# Designing a nanobody against a Shewanella DUF2383 protein

How does a binder hold on to a helical surface where oily and charged side chains lie side by side? This site on the DUF2383 domain-containing protein from Shewanella mixes isoleucines and a tryptophan with lysines, glutamate and other polar residues. Covering nonpolar surface is generally favorable, but taking water away from a charge is costly unless the binder offers something in return.

The target sequence is: MTSNVAQHQTELSADIKLVNELIELTQTGVDFYTRANTTVDDYSLKRIFIAQIKTYQGMLARFRQLLAQTLQQMGSHIGAHSVPPSQTRPYADVDALLIKQQLADALAVLCELERQRLNHLKQLIKKANHPRLISQLAEDIAWLQIHLDTLHLRSQAL

The starting nanobody is: QVQLVESGGGLVQAGGSLRLSCTASGYSIRFFVMAWYRQAPGKERELVAAISRRGGTKYADSVKGRFTISRDNTKNTVSLQMDSLKPEDTAVYYCNAINFDVRELVLRNFWGQGTQVTVSS

Modelled complex:
Amino acid sequence: MTSNVAQHQTELSADIKLVNELIELTQTGVDFYTRANTTVDDYSLKRIFIAQIKTYQGMLARFRQLLAQTLQQMGSHIGAHSVPPSQTRPYADVDALLIKQQLADALAVLCELERQRLNHLKQLIKKANHPRLISQLAEDIAWLQIHLDTLHLRSQAL
Amino acid sequence: QVQLVESGGGLVQAGGSLRLSCTASGYSIRFFVMAWYRQAPGKERELVAAISRRGGTKYADSVKGRFTISRDNTKNTVSLQMDSLKPEDTAVYYCNAINFDVRELVLRNFWGQGTQVTVSS
Repeated sequence: MTSNVAQHQTELSADIKLVNELIELTQTGVDFYTRANTTVDDYSLKRIFIAQIKTYQGMLARFRQLLAQTLQQMGSHIGAHSVPPSQTRPYADVDALLIKQQLADALAVLCELERQRLNHLKQLIKKANHPRLISQLAEDIAWLQIHLDTLHLRSQAL
Repeated sequence: QVQLVESGGGLVQAGGSLRLSCTASGYSIRFFVMAWYRQAPGKERELVAAISRRGGTKYADSVKGRFTISRDNTKNTVSLQMDSLKPEDTAVYYCNAINFDVRELVLRNFWGQGTQVTVSS
């Protein structure tokens, strides 16, 4: 009995940490594609970026809902699980290339970055204990692969 | 290994309809996100429609209201009903299946060979 309670609390705590990582990864993506959409003039790219924003926004909403539910199960220790915002700027090189109007180079760098971020997401799913989170992430990975394929096709056309 | 076979393409007059079908073998599509892409001559391949494992759909703006994606997991088939066809819908249409296998930690990404759709004026 006691070991099952301790294991359950450990799994809930690990899942909160994981969901916070997912929220940051997803929010960073929303922020970048929003900036990129206002920077590019290419309507085909604007459509691609908007689709990516919508996917990330849907993911973000689900992760925040799951975080709230998980924290409620732990008895409202919200402050103990607050993580400061990351200062990492993973899209900085892409931002710079887009501002310089070096679109082909920007898309090549972006494709590789999104591949790396998707690989990171695949590794994060290994840490998930909650079956609903695992199932949601598996589908999210499939949709993000669709977006990566679409972006790659557009990049090759430049 | 998954094999995807498209069918139902052909020649149709503008305003007409076609129903594309994609049948998978070697694996159940139950666990896959299924999609249709198209590629017109001289253009890049583009996403047309996608359907989640549980039936949620997404459509390119250019086909919304005219095209309907659906899946039948018991027949291992995904379909694209294309109504109110326009000459600009002329393309090779490709079936795509994507699954992230959480047990093996492997992304599976399969493509069909394509089926030609030609819409004449």

All structures and binding effects here are computed predictions, and none is measured in an experiment. Numbering is sequential along each chain and follows no antibody scheme.

At the start, the binder's CDR1 and CDR2 loops meet target Glu139 and Trp143, while CDR3 covers a patch around target Ile125 and Ile141. Each variant makes one substitution in the binder and is compared with the baseline, the best design so far.

1. What does L107V, a shorter side chain in CDR3, do? It reduces predicted binding. Binder Leu107 rests against target Lys122 and Gln145, whereas valine reaches only Gln145. Contacts with target Ala142, Leu153 and Ala157 also disappear elsewhere. Valine is probably too short to fill this space, and leucine stays.

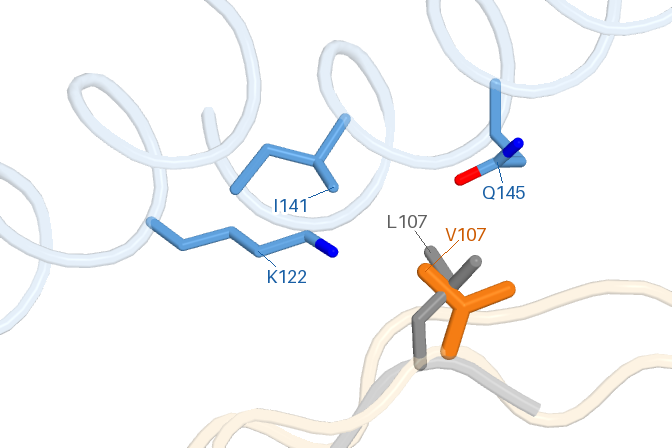
Close-up of L107V, with the old side chain in gray, the new one in orange, and target Lys122, Ile141 and Gln145 in blue. In every panel, a dashed line is a polar contact in that particular model; the text goes by what most predictions agree on, which may be fewer bonds.

2. How does S52K in CDR2 fare? Predicted binding is improved. Binder Ser52 touches only target Trp143, while lysine also reaches Glu139. Its long stem can lie against the ring, and its positive charge plausibly suits the glutamate, although no salt bridge appears. Binder Arg53 gains a backbone hydrogen bond to Glu139, binder Lys58 switches its hydrogen bond from target Thr55 to His147, and two framework contacts are lost. This variant becomes the baseline.

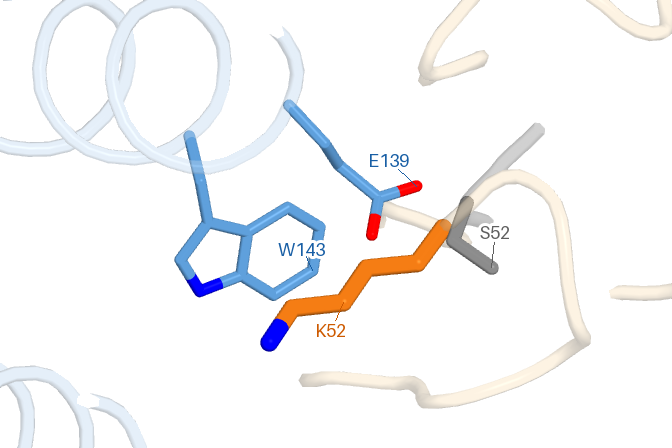
Close-up of S52K with target Glu139 and Trp143.

3. Does it matter if L105N puts a polar amide in CDR3? Predicted binding is essentially unchanged. Asparagine lies against target Lys126 as leucine does, though binder Ile98 loses touch with target Ile146. The contact with Lys126 does not seem to require a hydrophobic partner. The baseline keeps Leu105.

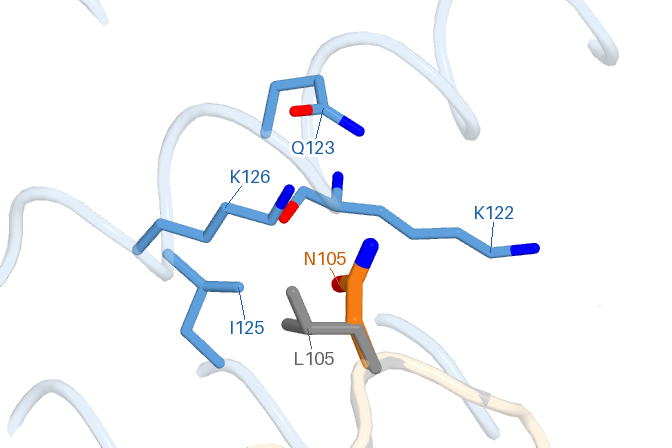
Close-up of L105N with target Lys122, Gln123, Ile125 and Lys126.

4. What happens when A50M lengthens a small CDR2 side chain? Predicted binding is greatly reduced. Binder Ala50 sits against target Trp143, and methionine touches Ile146 as well, but binder Lys58 trades its hydrogen bond with target His147 for one with the backbone of target Ala51. The extra bulk may disturb a close fit, so touching more of the target need not help. Alanine is retained.

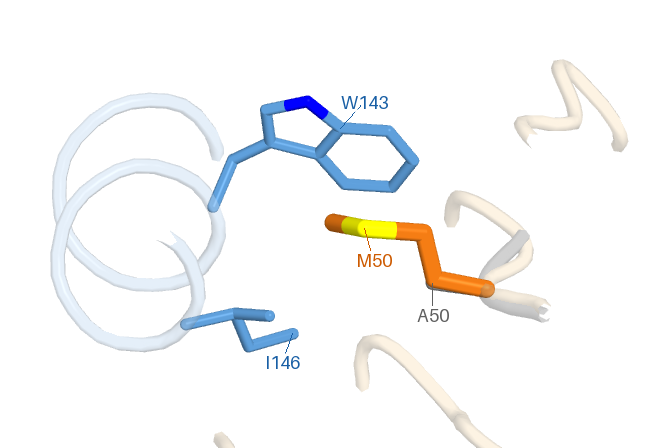
Close-up of A50M with target Trp143 and Ile146.

5. What comes of trimming a CDR2 threonine with T57A? Predicted binding stays about the same. Binder Thr57 only grazes target Trp143, and alanine makes no lasting contact, so there is apparently little to lose. The substitution is not carried forward.

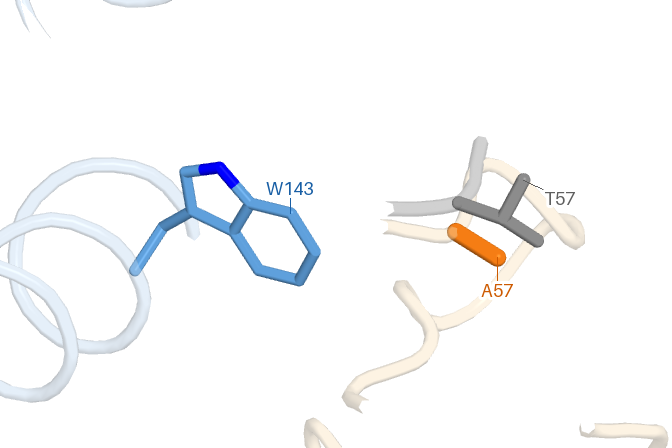
Close-up of T57A with target Trp143.

6. How does the interface respond to F100E, an acid in place of a CDR3 ring? The substitution reduces predicted binding. Binder Phe100 nestles among target Lys122, Ile125, Ala138 and Ile141, whereas glutamate keeps only Ala138 and forms no salt bridge with the lysine. Lost nonpolar packing probably outweighs a new hydrogen bond from binder Tyr37 to target Asp149, and the bond to target His147 is gone too. Phenylalanine stays.

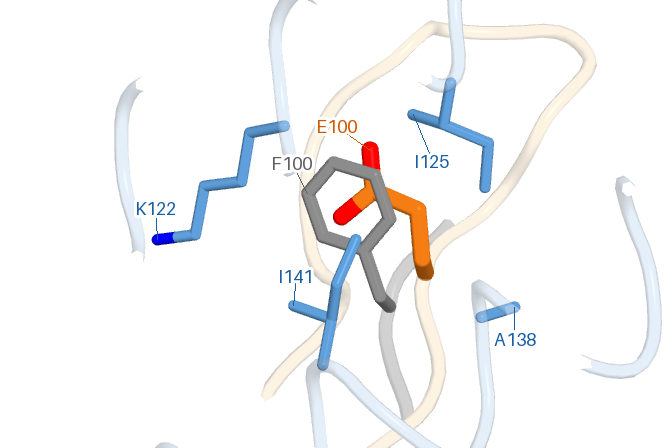
Close-up of F100E with target Lys122, Ile125, Ala138 and Ile141.

7. Can L107I, which only moves a branch point in CDR3, make a difference? Yes, predicted binding is improved. In the current baseline, binder Leu107 contacts only target Gln145, and isoleucine adds Ile141, although binder Val33 loses target Ala142. Together with the valine result, this suggests that the position needs both sufficient length and a suitable shape. L107I joins S52K in the baseline.

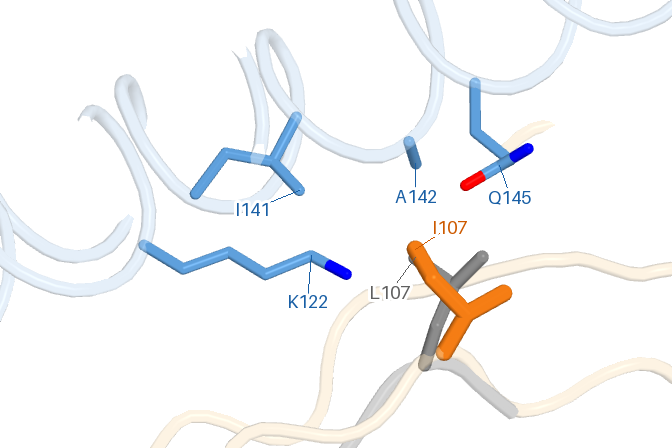
Close-up of L107I with target Lys122, Ile141, Ala142 and Gln145.

8. What if K52W places a large aromatic group in CDR2? Predicted binding is sharply reduced. Binder Lys52 lies against target Glu139 and Trp143, but the tryptophan variant cannot be placed reliably on the target, so its contacts are unknown. A rigid, uncharged ring may be a poor replacement for a flexible, positive chain. Lysine remains.

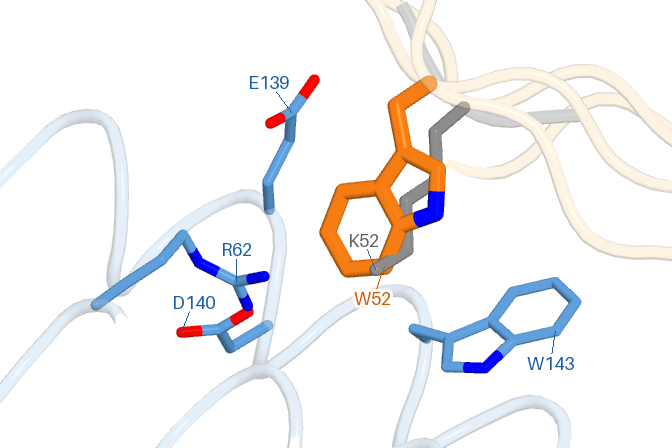
Close-up of K52W with target Arg62, Glu139, Asp140 and Trp143.

9. What does a hydroxyl on the CDR3 ring, from F100Y, do? It leaves predicted binding about level. Tyrosine touches the same target residues as phenylalanine: Lys122, Ile125, Ala138 and Ile141. The shared six-membered ring seems to do the work, and the baseline keeps Phe100.

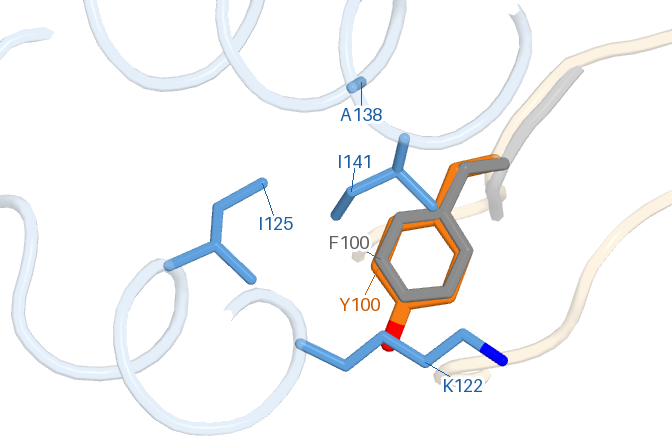
Close-up of F100Y with target Lys122, Ile125, Ala138 and Ile141.

10. And what of the larger ring system in F100W? Here predicted binding is greatly reduced. Tryptophan still meets the same target residues, but binder Val102 loses target Ile125 and binder Lys58 no longer rests against target His147, while binder Val33 regains target Ala142. The larger ring may displace its neighbors, though these contacts do not fully explain so large a drop. The variant is set aside.

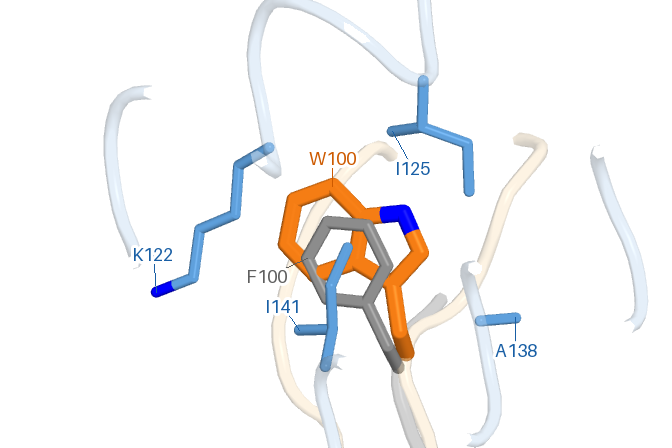
Close-up of F100W with target Lys122, Ile125, Ala138 and Ile141.

11. How does A50R, a long, positive side chain in CDR2, turn out? It brings a large reduction in predicted binding. Alanine fits against target Trp143, while the arginine variant yields no dependable bound arrangement. As with methionine, lack of room is a likely cause, perhaps compounded by burying a charge. Binder Ala50 is kept.

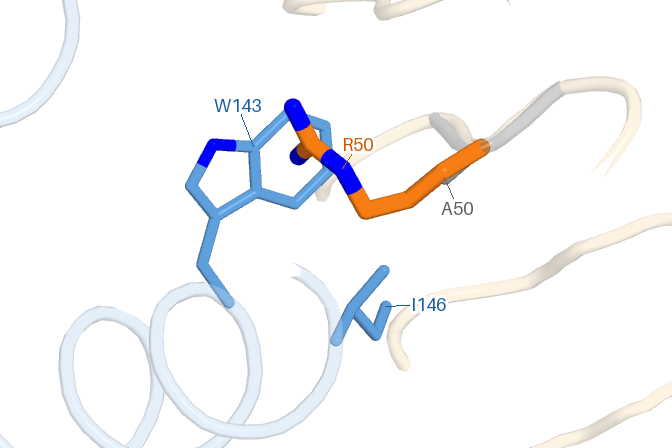
Close-up of A50R, laid onto the earlier design's pose, with target Trp143 and Ile146.

12. What follows when I51W enlarges the next CDR2 residue? Predicted binding is reduced. Both side chains merely brush target Trp143, so the effect is probably indirect. Binder Arg53 loses its hydrogen bond to the backbone of target Ser135, and both it and binder Val33 lose packing against target Glu139. New contacts, including a hydrogen bond from binder Arg54 to Ser135, apparently do not compensate. Ile51 stays.

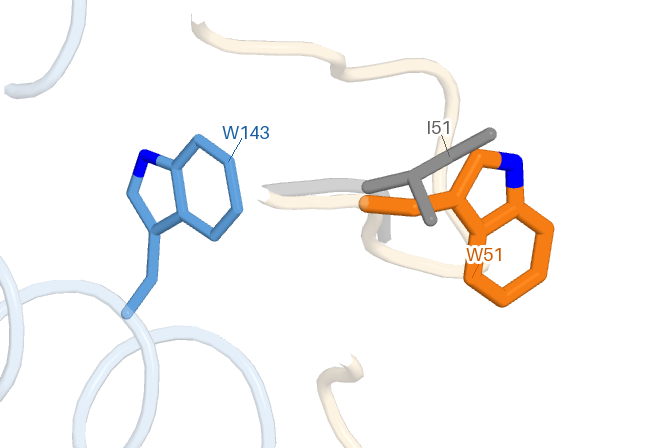
Close-up of I51W with target Trp143.

13. Does T57A behave differently now that the baseline carries Ile107? Predicted binding is again unchanged. Threonine and alanine both make only glancing contact with target Trp143, which fits a minor role for this CDR2 side chain. The binder keeps Thr57.

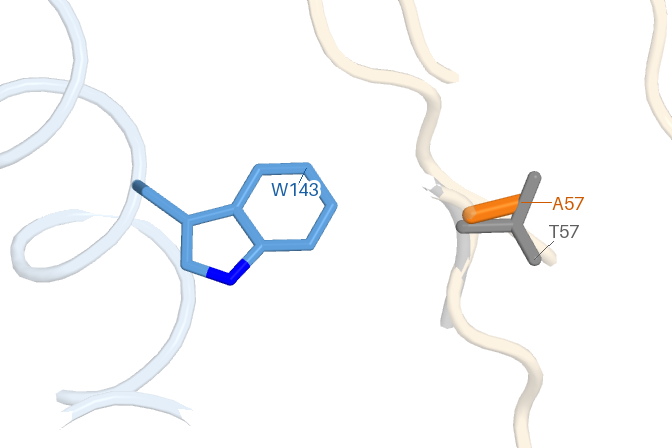
Close-up of T57A with target Trp143.

14. What does a phenyl ring in CDR2, from K52F, bring? Predicted binding is strongly reduced. Phenylalanine touches target Glu139 and Trp143 as lysine does, but offers the acid no positive charge, which may be part of the cost. Binder Lys58 also lets go of target His147, and binder Leu47 shifts from target Ile146 to Trp143. New polar contacts from binder Glu44 do not rescue the variant, and it is dropped.

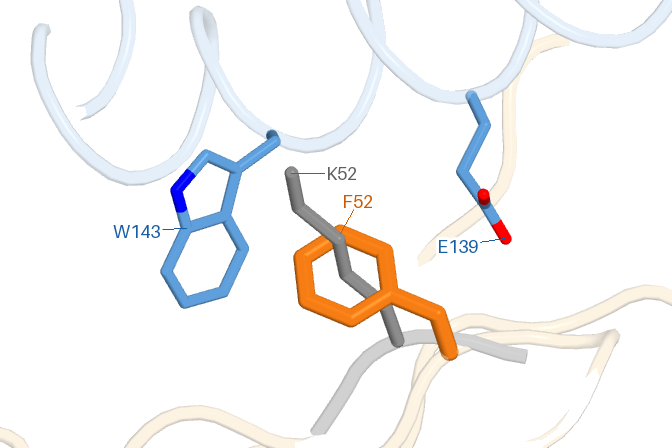
Close-up of K52F with target Glu139 and Trp143.

15. Is the interface sensitive to N99Q, which lengthens a CDR3 amide? There is no appreciable change in predicted binding. Either side chain only skims target Ala142, and the added reach finds no new partner. Binder Asn99 remains.

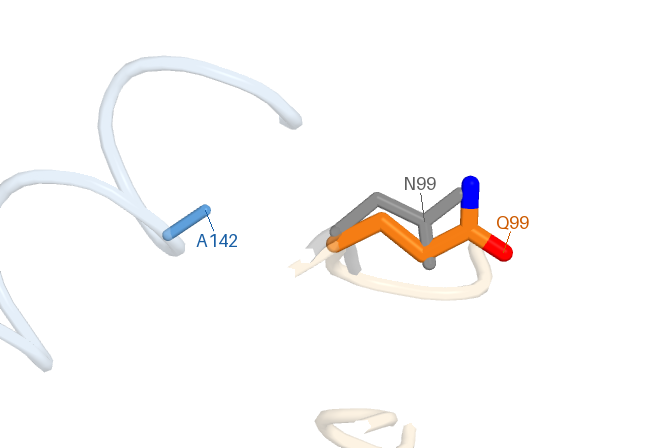
Close-up of N99Q with target Ala142.

16. How does a short acid in CDR2, from A50D, compare with alanine? Predicted binding is greatly reduced. Alanine's snug contact with target Trp143 gives way to a complex too uncertain to interpret. Even aspartate is larger than alanine, and its charge is probably costly to bury beside the ring. The baseline is unaltered.

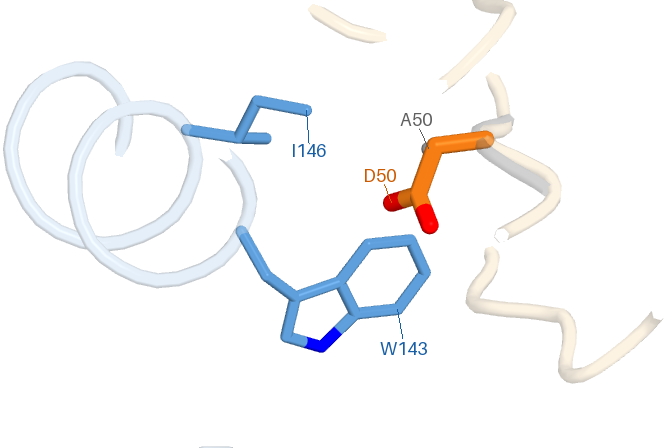
Close-up of A50D with target Trp143 and Ile146.

17. What happens when K58Q removes a positive charge from CDR2? Predicted binding holds roughly steady. Binder Lys58 lies along target Trp143, Ile146 and His147 and hydrogen-bonds to the histidine. Glutamine keeps the Trp143 contact and that hydrogen bond, suggesting that these matter more than the charge. Lysine stays in the baseline.

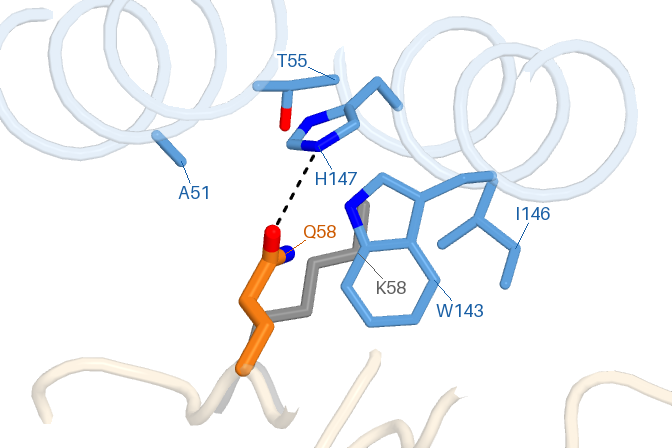
Close-up of K58Q with target Ala51, Thr55, Trp143, Ile146 and His147.

18. What is the effect of reversing a CDR2 charge with K52E? It reduces predicted binding by a wide margin. Glutamate still touches target Glu139 and Trp143, and even hydrogen-bonds to the tryptophan, but it sets a negative charge close to Glu139. Repulsion is the likely penalty, and binder Lys58 and Leu47 also lose target His147 and Ile146, respectively. Lys52 is retained.

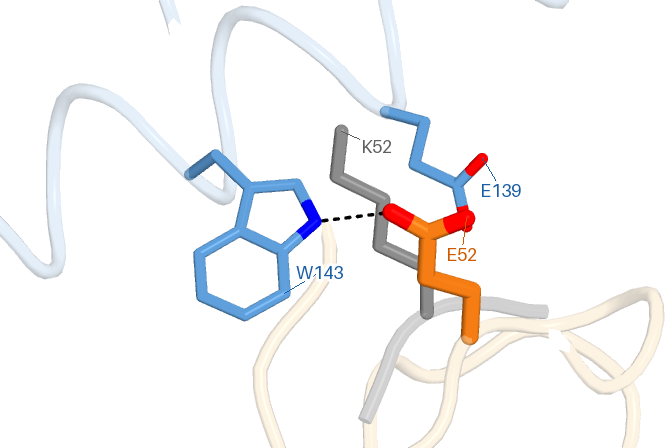
Close-up of K52E with target Glu139 and Trp143.

The best design overall is S52K + L107I, with improved predicted binding over the start and a confidently modelled interface. Its sequence is: QVQLVESGGGLVQAGGSLRLSCTASGYSIRFFVMAWYRQAPGKERELVAAIKRRGGTKYADSVKGRFTISRDNTKNTVSLQMDSLKPEDTAVYYCNAINFDVRELVIRNFWGQGTQVTVSS

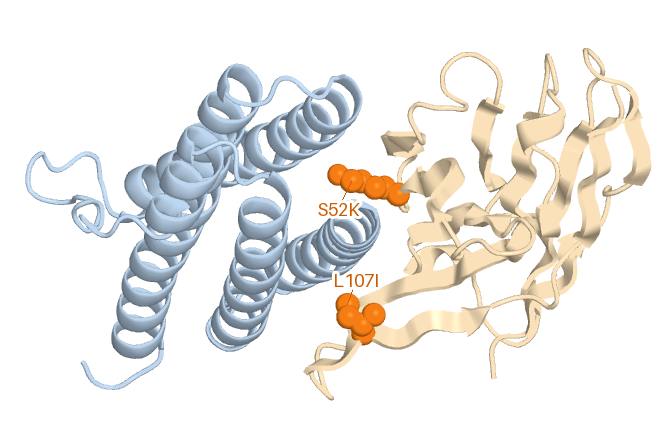
The whole final complex, with the target in pale blue, the binder in pale orange and the side chains changed by S52K + L107I as orange spheres.

What, then, does this target want from a binder? Around target Glu139 and Trp143, the predictions favor a small alanine at binder position 50 and a flexible, positive lysine at 52. Position 58 accepts lysine or glutamine, each hydrogen-bonding to target His147. Binder Arg53 and Asp61 form modelled salt bridges with target Glu139 and Arg47, respectively, though no variant tests them directly.

On the patch around target Ile125 and Ile141, the predictions favor phenylalanine or tyrosine at binder position 100 and isoleucine at 107. Binder positions 57, 99 and 105 tolerate the substitutions tried. The changes that the predictions disfavor are added bulk or charge at 50, tryptophan at 51, aromatic or acidic residues at 52, glutamate or tryptophan at 100, and the shorter valine at 107.